The surface this antibody Fv covers on the YlzJ-like protein from Bacilli is built from short strands and neighboring loops. It offers an exposed strand edge, a hydrophobic patch that includes the end of the chain, and a rim of charged side chains.

Target sequence: MILYTPLTQEEIFPEEENTNREYITYEGRSICVDKTAEGRYQLVQLLSTDPQDFLDDKFTPGRILP

Starting heavy chain (HC) and light chain (LC): VH: EVQLVESGGGLVQPGRSLRLSCTASGFTLTYEYMSWVRQAPGKGLEWVAEITDDEGNIHTEYAESVKGRFTISRDDSKSIVYLQMNSLRTEDTALYYCTRIDFELIKETKTLYTYMDVWGKGTTVTVSS VL: DIQMTQSPSSVSASVGDRVTITCRASQSISSLLNWYQQKPGKAPKLLIYAASNLQSGVPSRFSGSGSGTDFTLTISSLQPEDFASYFCQQKNSTPYTFGGGTKVEME

The predicted pose of the binder on its target:
């Protein structure tokens, strides 16, 4: 297949953008995080089976964890 | 030396307002999770409020007993955390501590744990007729 | 809100005694429990985080155990500097409630 997209090599093969992503447990919930330039964790996704956790501002995507 | 120093306590009548200050030194306040905990005379500890600074997004949480009356805020350029206490009640009489929240990531379990690692000496608030 | 019931409220003990303090949560908090020591006229100090992990500089005579709802702080051989009040705190969800405290005092 010849590539017909204006996308860069990184956009087609994006595996290196995810090197900062980790799955950790925070306050008893599983979360996906990225590491910031300052070495803190930024919440990417809450992985919970409790709907009430998705209403908790503490687990809002984009939050910087302690 | 890492240090938290509270000020602004005093004697006030019910219904009045008071603002507490917590001055941080020995560390950069920016991005730190900070909290207020109070202790009524001869009583246990009560968590009051927490504030975070998420790169320009301020997030706050309050105990139900103070929600709507107390406001936690911060001025990172001055290294100060505030607690504005409105509509004070006699039940708010306590020694008020400022605390810093620290964390430990345990790699074996991939679990982030948090705790209050630095406490100030506290400032006394007395609400009495 | 998660209620933390701490017992006993006080205990009289002598140097060398084994002291056991318990803390019970109204619902599971997994291992998300911290223990603080407060000496008279002083601010609280962290002893143990996450039920069983000793904070740096805390003597090994202190130990913590438990998971779920039932937690224990043990002082294996009480020393003169251990006469103080002890508080548990849950970190599972806000409000991060404390137990009512246990005062350990000289017999």
């Amino acid at each position: 297949m010849i590539l017909y997209t204006p996308l860069t090599q990184e956009e087609i093969f994006p595996e290196e953008e995810n090197t900062n992503r980790e799955y950790i447990t925070y306050e008893g919930r599983s979360i996906c995080v990225d590491k910031t330039a300052e070495g803190r964790y930024q919440l990417v996704q809450l992985l919970s089976t409790d709907p009430q956790d998705f209403l908790d501002d503490k687990f809002t995507p984009g939050r910087i964890l302690p | 030396e890492v240090q938290l120093v509270e000020s602004g306590g005093g004697l006030v009548q019910p219904g009045r307002s008071l603002r507490l200050s917590c001055t941080a030194s020995g560390f950069t306040l920016t991005y730190e999770y900070m909290s207020w905990v109070r202790q009524a005379p001869g009583k246990g500890l009560e968590w009051v409020a927490e504030i975070t600074d998420d790169e320009g997004n301020i997030h706050t949480e309050y105990a139900e007993s103070v929600k709507g009356r107390f406001t936690i805020s911060r001025d990172d350029s001055k290294s100060i955390v505030y607690l504005q206490m409105n509509s004070l009640r006699t039940e708010d009489t306590a020694l008020y501590y400022c605390t810093r929240i620290d964390f430990e990531l345990i790699k074996e379990t991939k679990t982030l744990y948090t705790y209050m690692d630095v406490w100030g000496k506290g400032t006394t608030v007395t609400v009495s007729s | 809100d998660i209620q933390m019931t701490q017992s006993p409220s006080s205990v009289s003990a002598s140097v060398g005694d084994r002291v056991t303090i318990t803390c019970r949560a109204s619902q599971s908090i997994s291992s998300l429990l911290n223990w603080y020591q407060q000496k008279p006229g002083k601010a609280p100090k962290l002893l143990i985080y996450a039920a069983s992990n000793l904070q740096s500089g805390v003597p090994s005579r202190f130990s913590g155990s438990g998971s779920g709802t039932d937690f224990t702080l043990t002082i294996s051989s009480l020393q003169p500097e251990d006469f103080a009040s002890y508080f548990c705190q849950q970190k599972n969800s806000t409000p991060y409630t404390f137990g009512g405290g246990t005062k350990v005092e000289m017999e």

Numbering runs sequentially along each chain, without an antibody scheme. The third HC binding loop pairs with the strand edge at target Thr25, the first and second reach target Arg63 through Pro66, and the LC sits over target Glu27. All structures and binding effects here are computed, not measured. Each candidate adds one mutation to the working design, the best so far, and is compared with it.

## HC Phe103 to Met

HC Phe103, in the third loop, rests against target Pro66. With Met in its place, predicted binding is about the same. Met keeps that contact and also reaches target Tyr41, so a flexible hydrophobic chain seems to serve as well as a ring. Phe stays.

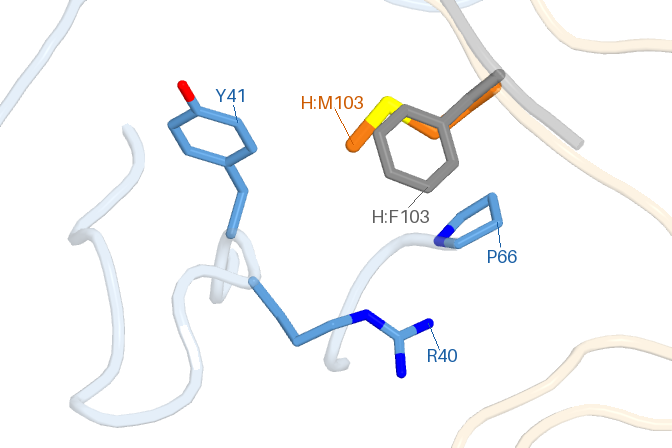
HC Phe103 (gray) to Met (orange), with target Arg40, Tyr41 and Pro66 in blue. The close-ups each come from a single predicted structure, whose polar contacts are dashed; the text follows the consensus of the predictions, so the two can differ.

## HC Tyr31 to Asn

In the first loop, HC Tyr31 hydrogen-bonds to target Arg40 through its backbone. The calculation is indifferent to Asn, and Tyr remains. The bond survives, probably because it needs no particular side chain. A new salt bridge between HC Asp54 and target Arg63 brings no evident benefit.

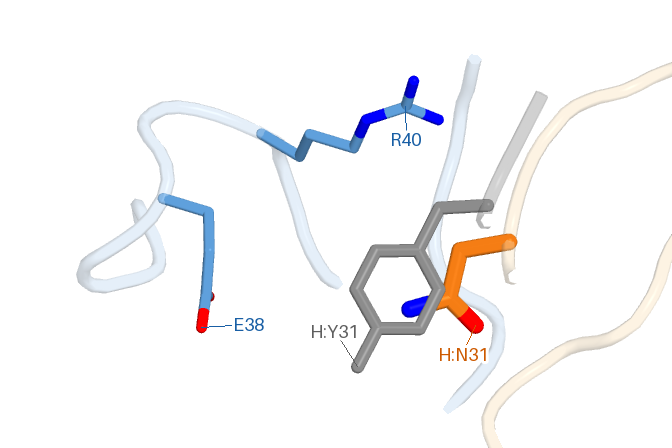
HC Tyr31 to Asn, beside target Glu38 and Arg40.

## HC Thr114 to Phe

HC Thr114, late in the third loop, touches target Pro66. Phe leaves predicted binding essentially unchanged and is not kept. The ring adds contact with target Tyr26, but HC Tyr31 and Tyr33 lose their hydrogen bonds, and the latter leaves target Leu65. Gains and losses may cancel.

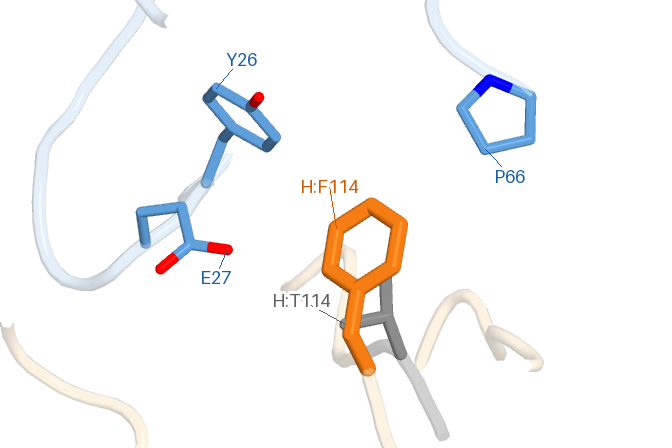
HC Thr114 to Phe, with target Tyr26, Glu27 and Pro66.

## HC Leu112 to Val

HC Leu112, in the third loop, pairs backbones with target Thr25 and lies against target Tyr26 and Leu65. Predicted binding is weaker with Val, so Leu stays. The shorter side chain no longer reaches Leu65, which likely leaves the hydrophobic patch underfilled, even as HC Asp54 gains a salt bridge to target Arg63.

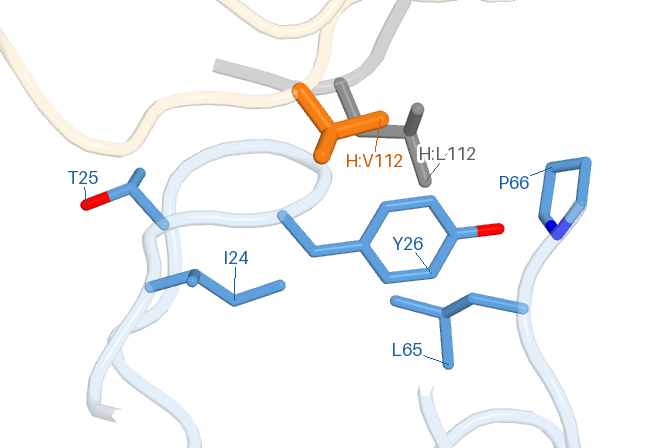
HC Leu112 to Val, among target Ile24, Thr25, Tyr26, Leu65 and Pro66.

## HC Thr114 to Met

Met now replaces HC Thr114, next to target Pro66. The calculation disfavors this candidate, and it is dropped. The model cannot place the complex reliably, leaving no contacts to interpret. Since Phe is tolerated here, bulk alone is an unlikely cause.

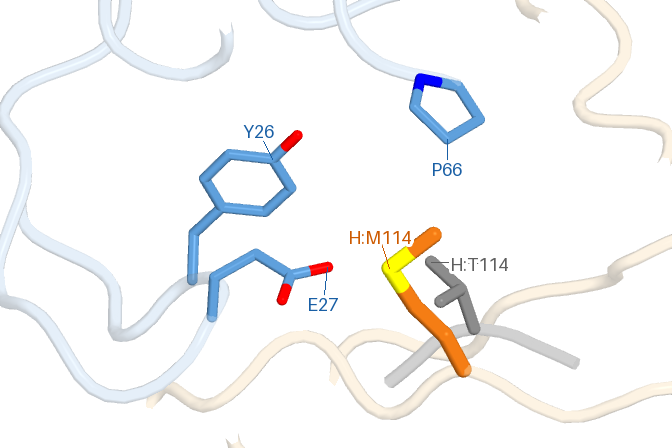
HC Thr114 to Met, with target Tyr26, Glu27 and Pro66.

## HC Leu112 to Ile

HC Leu112, which contacts target Thr25, Tyr26 and Leu65, becomes its isomer Ile. Predicted binding holds level, and Leu is retained. Ile also gives up Leu65, but picks up target Ile24 and Tyr41 as neighboring contacts shift. Its extra carbon may supply the packing that Val lacks.

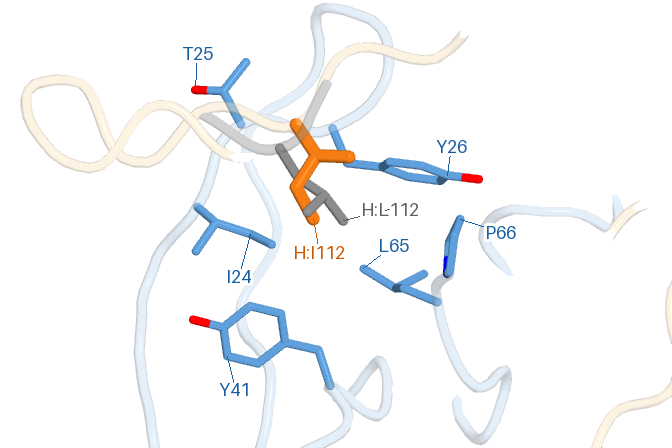
HC Leu112 to Ile, among target Ile24, Thr25, Tyr26, Tyr41 and Leu65.

## HC His59 to Ala

HC His59, in the second loop, hydrogen-bonds to target Asp57 and leans on both it and target Arg63. Trimming it to Ala gives stronger predicted binding, and the mutation enters the working design. Ala keeps only a nonpolar contact with Asp57, so the contacts do not explain the gain.

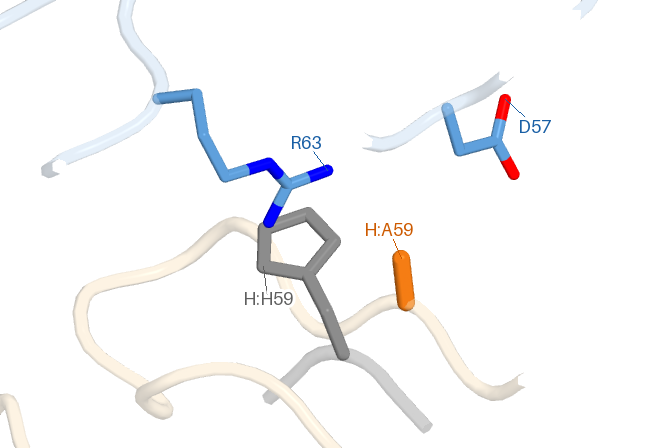
HC His59 to Ala, near target Asp57 and Arg63.

## HC Tyr33 to Thr

From the first loop, HC Tyr33 hydrogen-bonds to the backbone of target Ile64 and covers target Leu65 and Pro66. Thr is favored by the calculation and carried forward. It only grazes Pro66, but HC Phe103 now reaches target Arg40 and Tyr41, and HC Tyr31 meets target Glu38. Removing the large ring may let these neighbors settle closer.

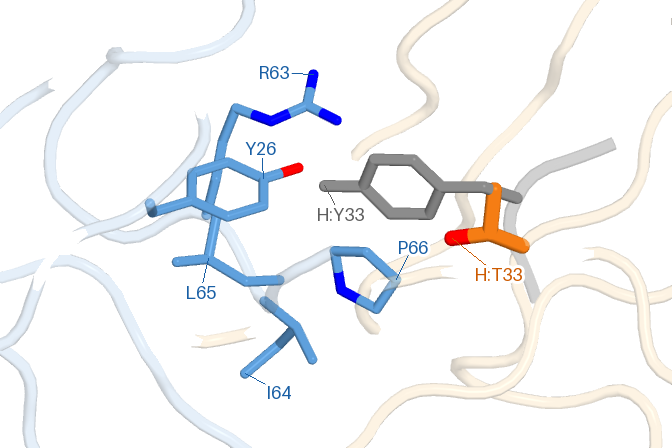
HC Tyr33 to Thr, with target Tyr26 and Arg63 through Pro66.

## LC Tyr96 to Arg

LC Tyr96, in that chain's third loop, hydrogen-bonds to target Glu27 and Lys58. Arg makes little difference to predicted binding, so Tyr stays. Arg forms a salt bridge with Glu27 but puts its positive charge near Lys58, and the repulsion plausibly offsets the attraction.

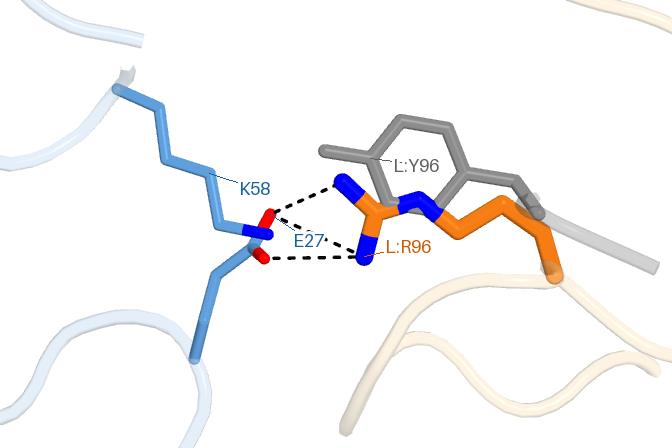
LC Tyr96 to Arg, beside target Glu27 and Lys58.

## HC Thr111 to Ser

HC Thr111 sits against target Thr25, between the two third-loop residues that bond to the strand edge. Ser comes out about even in the calculation and is not adopted. It scarcely reaches Thr25, suggesting that the missing methyl group contributes little.

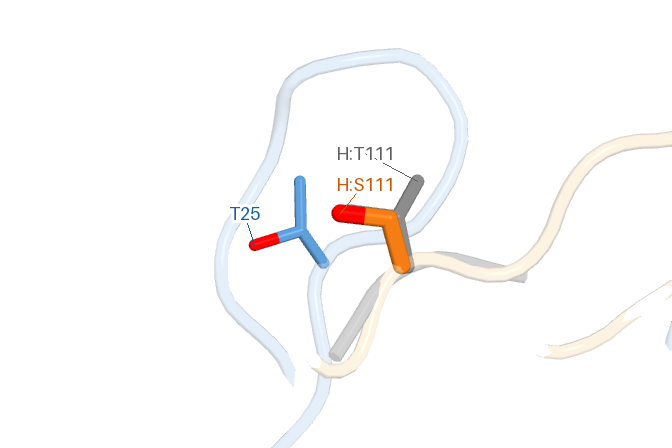
HC Thr111 to Ser, next to target Thr25.

## LC Ser93 to Asp

LC Ser93, in the third loop, just brushes target Glu27. Predicted binding hardly moves with Asp, and Ser remains. Asp does form a salt bridge with target Arg29, but at the rim such a pair may only repay the cost of displacing water from the charges.

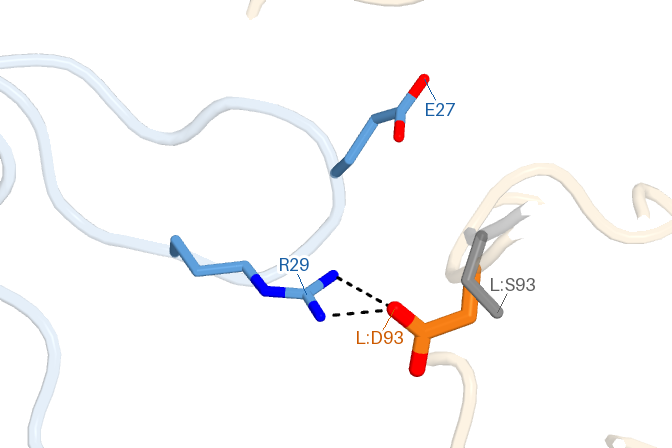
LC Ser93 to Asp, with target Glu27 and Arg29.

## LC Asn92 to Tyr

Next door, the backbone of LC Asn92 hydrogen-bonds to target Arg29. The calculation shows no real preference for Tyr, so Asn stays. The bond persists and Tyr settles against target Gly28, perhaps too small a surface to matter.

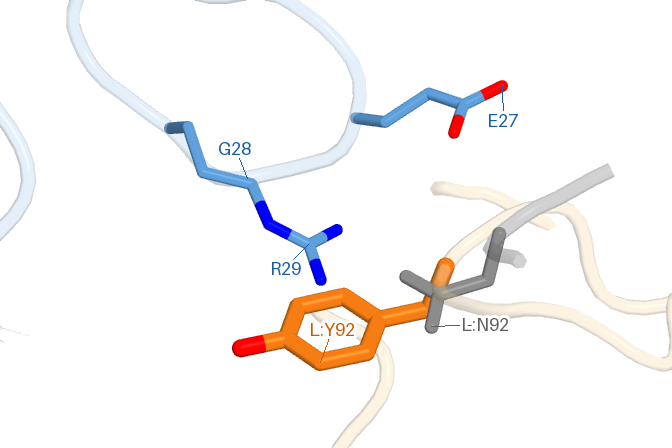
LC Asn92 to Tyr, near target Glu27, Gly28 and Arg29.

## LC Tyr96 to Gln

This candidate puts Gln in place of LC Tyr96, the partner of target Glu27 and Lys58. Predicted binding is similar, and Tyr is retained. Gln makes no consistent contact with the target, which suggests that Tyr's hydrogen bonds add little net stability.

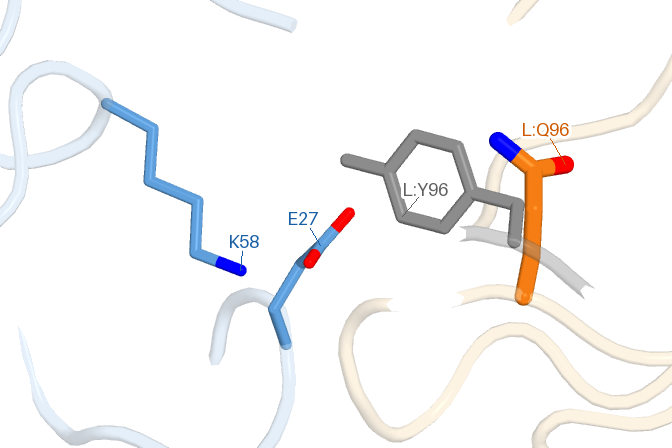
LC Tyr96 to Gln, beside target Glu27 and Lys58.

## HC Thr111 to Tyr

HC Thr111, lying against target Thr25, grows into Tyr. The result is weaker predicted binding, and the mutation is discarded. Tyr still touches Thr25, so the contacts offer no clear cause. Given that Ser is tolerated, this stretch may prefer small side chains.

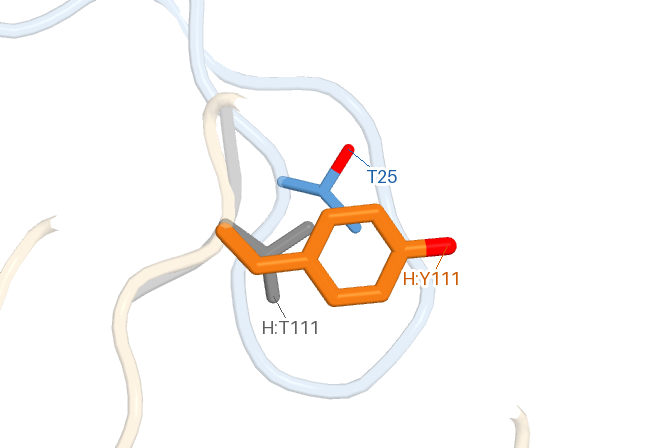
HC Thr111 to Tyr, next to target Thr25.

## HC Ala59 to His

HC Ala59, which now touches target Arg63, returns to His. Predicted binding is stronger, and this becomes the working design. His regains its hydrogen bond and packing with target Asp57 while touching Arg63, and HC Asp54 bonds to the backbone of target Ile64. The opposite mutation is favored when HC position 33 is Tyr, so Thr there may let His sit more comfortably.

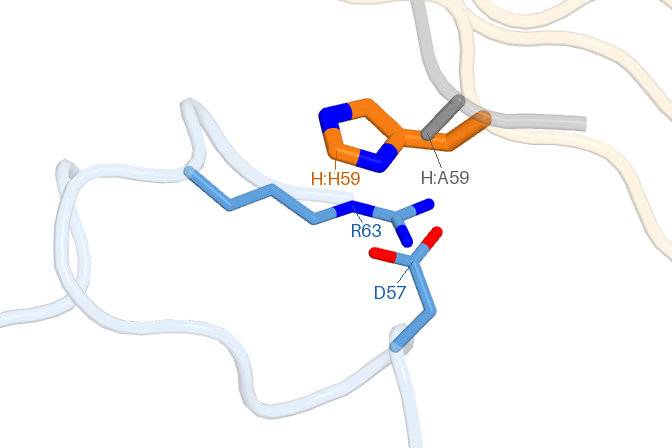
HC Ala59 to His, near target Asp57 and Arg63.

## What the predictions favor

The best design overall: VH: EVQLVESGGGLVQPGRSLRLSCTASGFTLTYETMSWVRQAPGKGLEWVAEITDDEGNIHTEYAESVKGRFTISRDDSKSIVYLQMNSLRTEDTALYYCTRIDFELIKETKTLYTYMDVWGKGTTVTVSS VL: DIQMTQSPSSVSASVGDRVTITCRASQSISSLLNWYQQKPGKAPKLLIYAASNLQSGVPSRFSGSGSGTDFTLTISSLQPEDFASYFCQQKNSTPYTFGGGTKVEME

It differs from the start only by HC Tyr33 to Thr, yet its predicted binding is far stronger, and its interface is modelled with confidence.

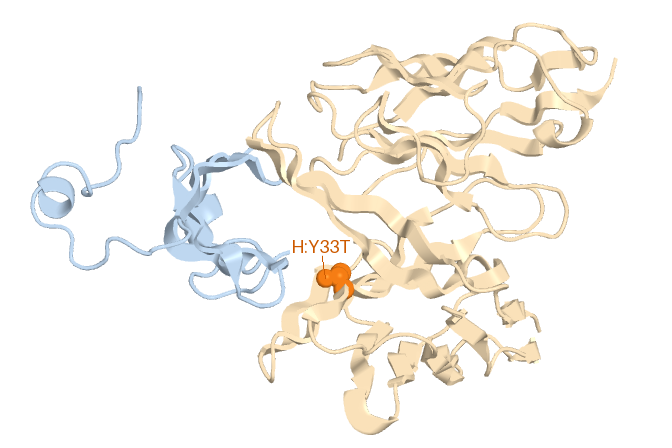
The final complex, with the target pale blue, the binder pale orange and the HC Tyr33 to Thr mutation as orange spheres.

The predictions favor a binder that pairs with target Thr25 through the backbones of HC Lys110 and Leu112, and covers the hydrophobic patch with HC Phe103, Leu105 and Leu112. On the HC, position 112 wants the reach of Leu or Ile, 103 accepts Phe or Met, and 111 suits a small Thr or Ser. Thr is preferred at HC 33 and, alongside it, His at HC 59.

Around the rim, HC Glu32 and Glu50 form salt bridges with target Arg40 and Lys58, respectively, while extra LC salt bridges bring no predicted gain. The HC choices to avoid are Tyr at 33 or 111, Val at 112 and Met at 114.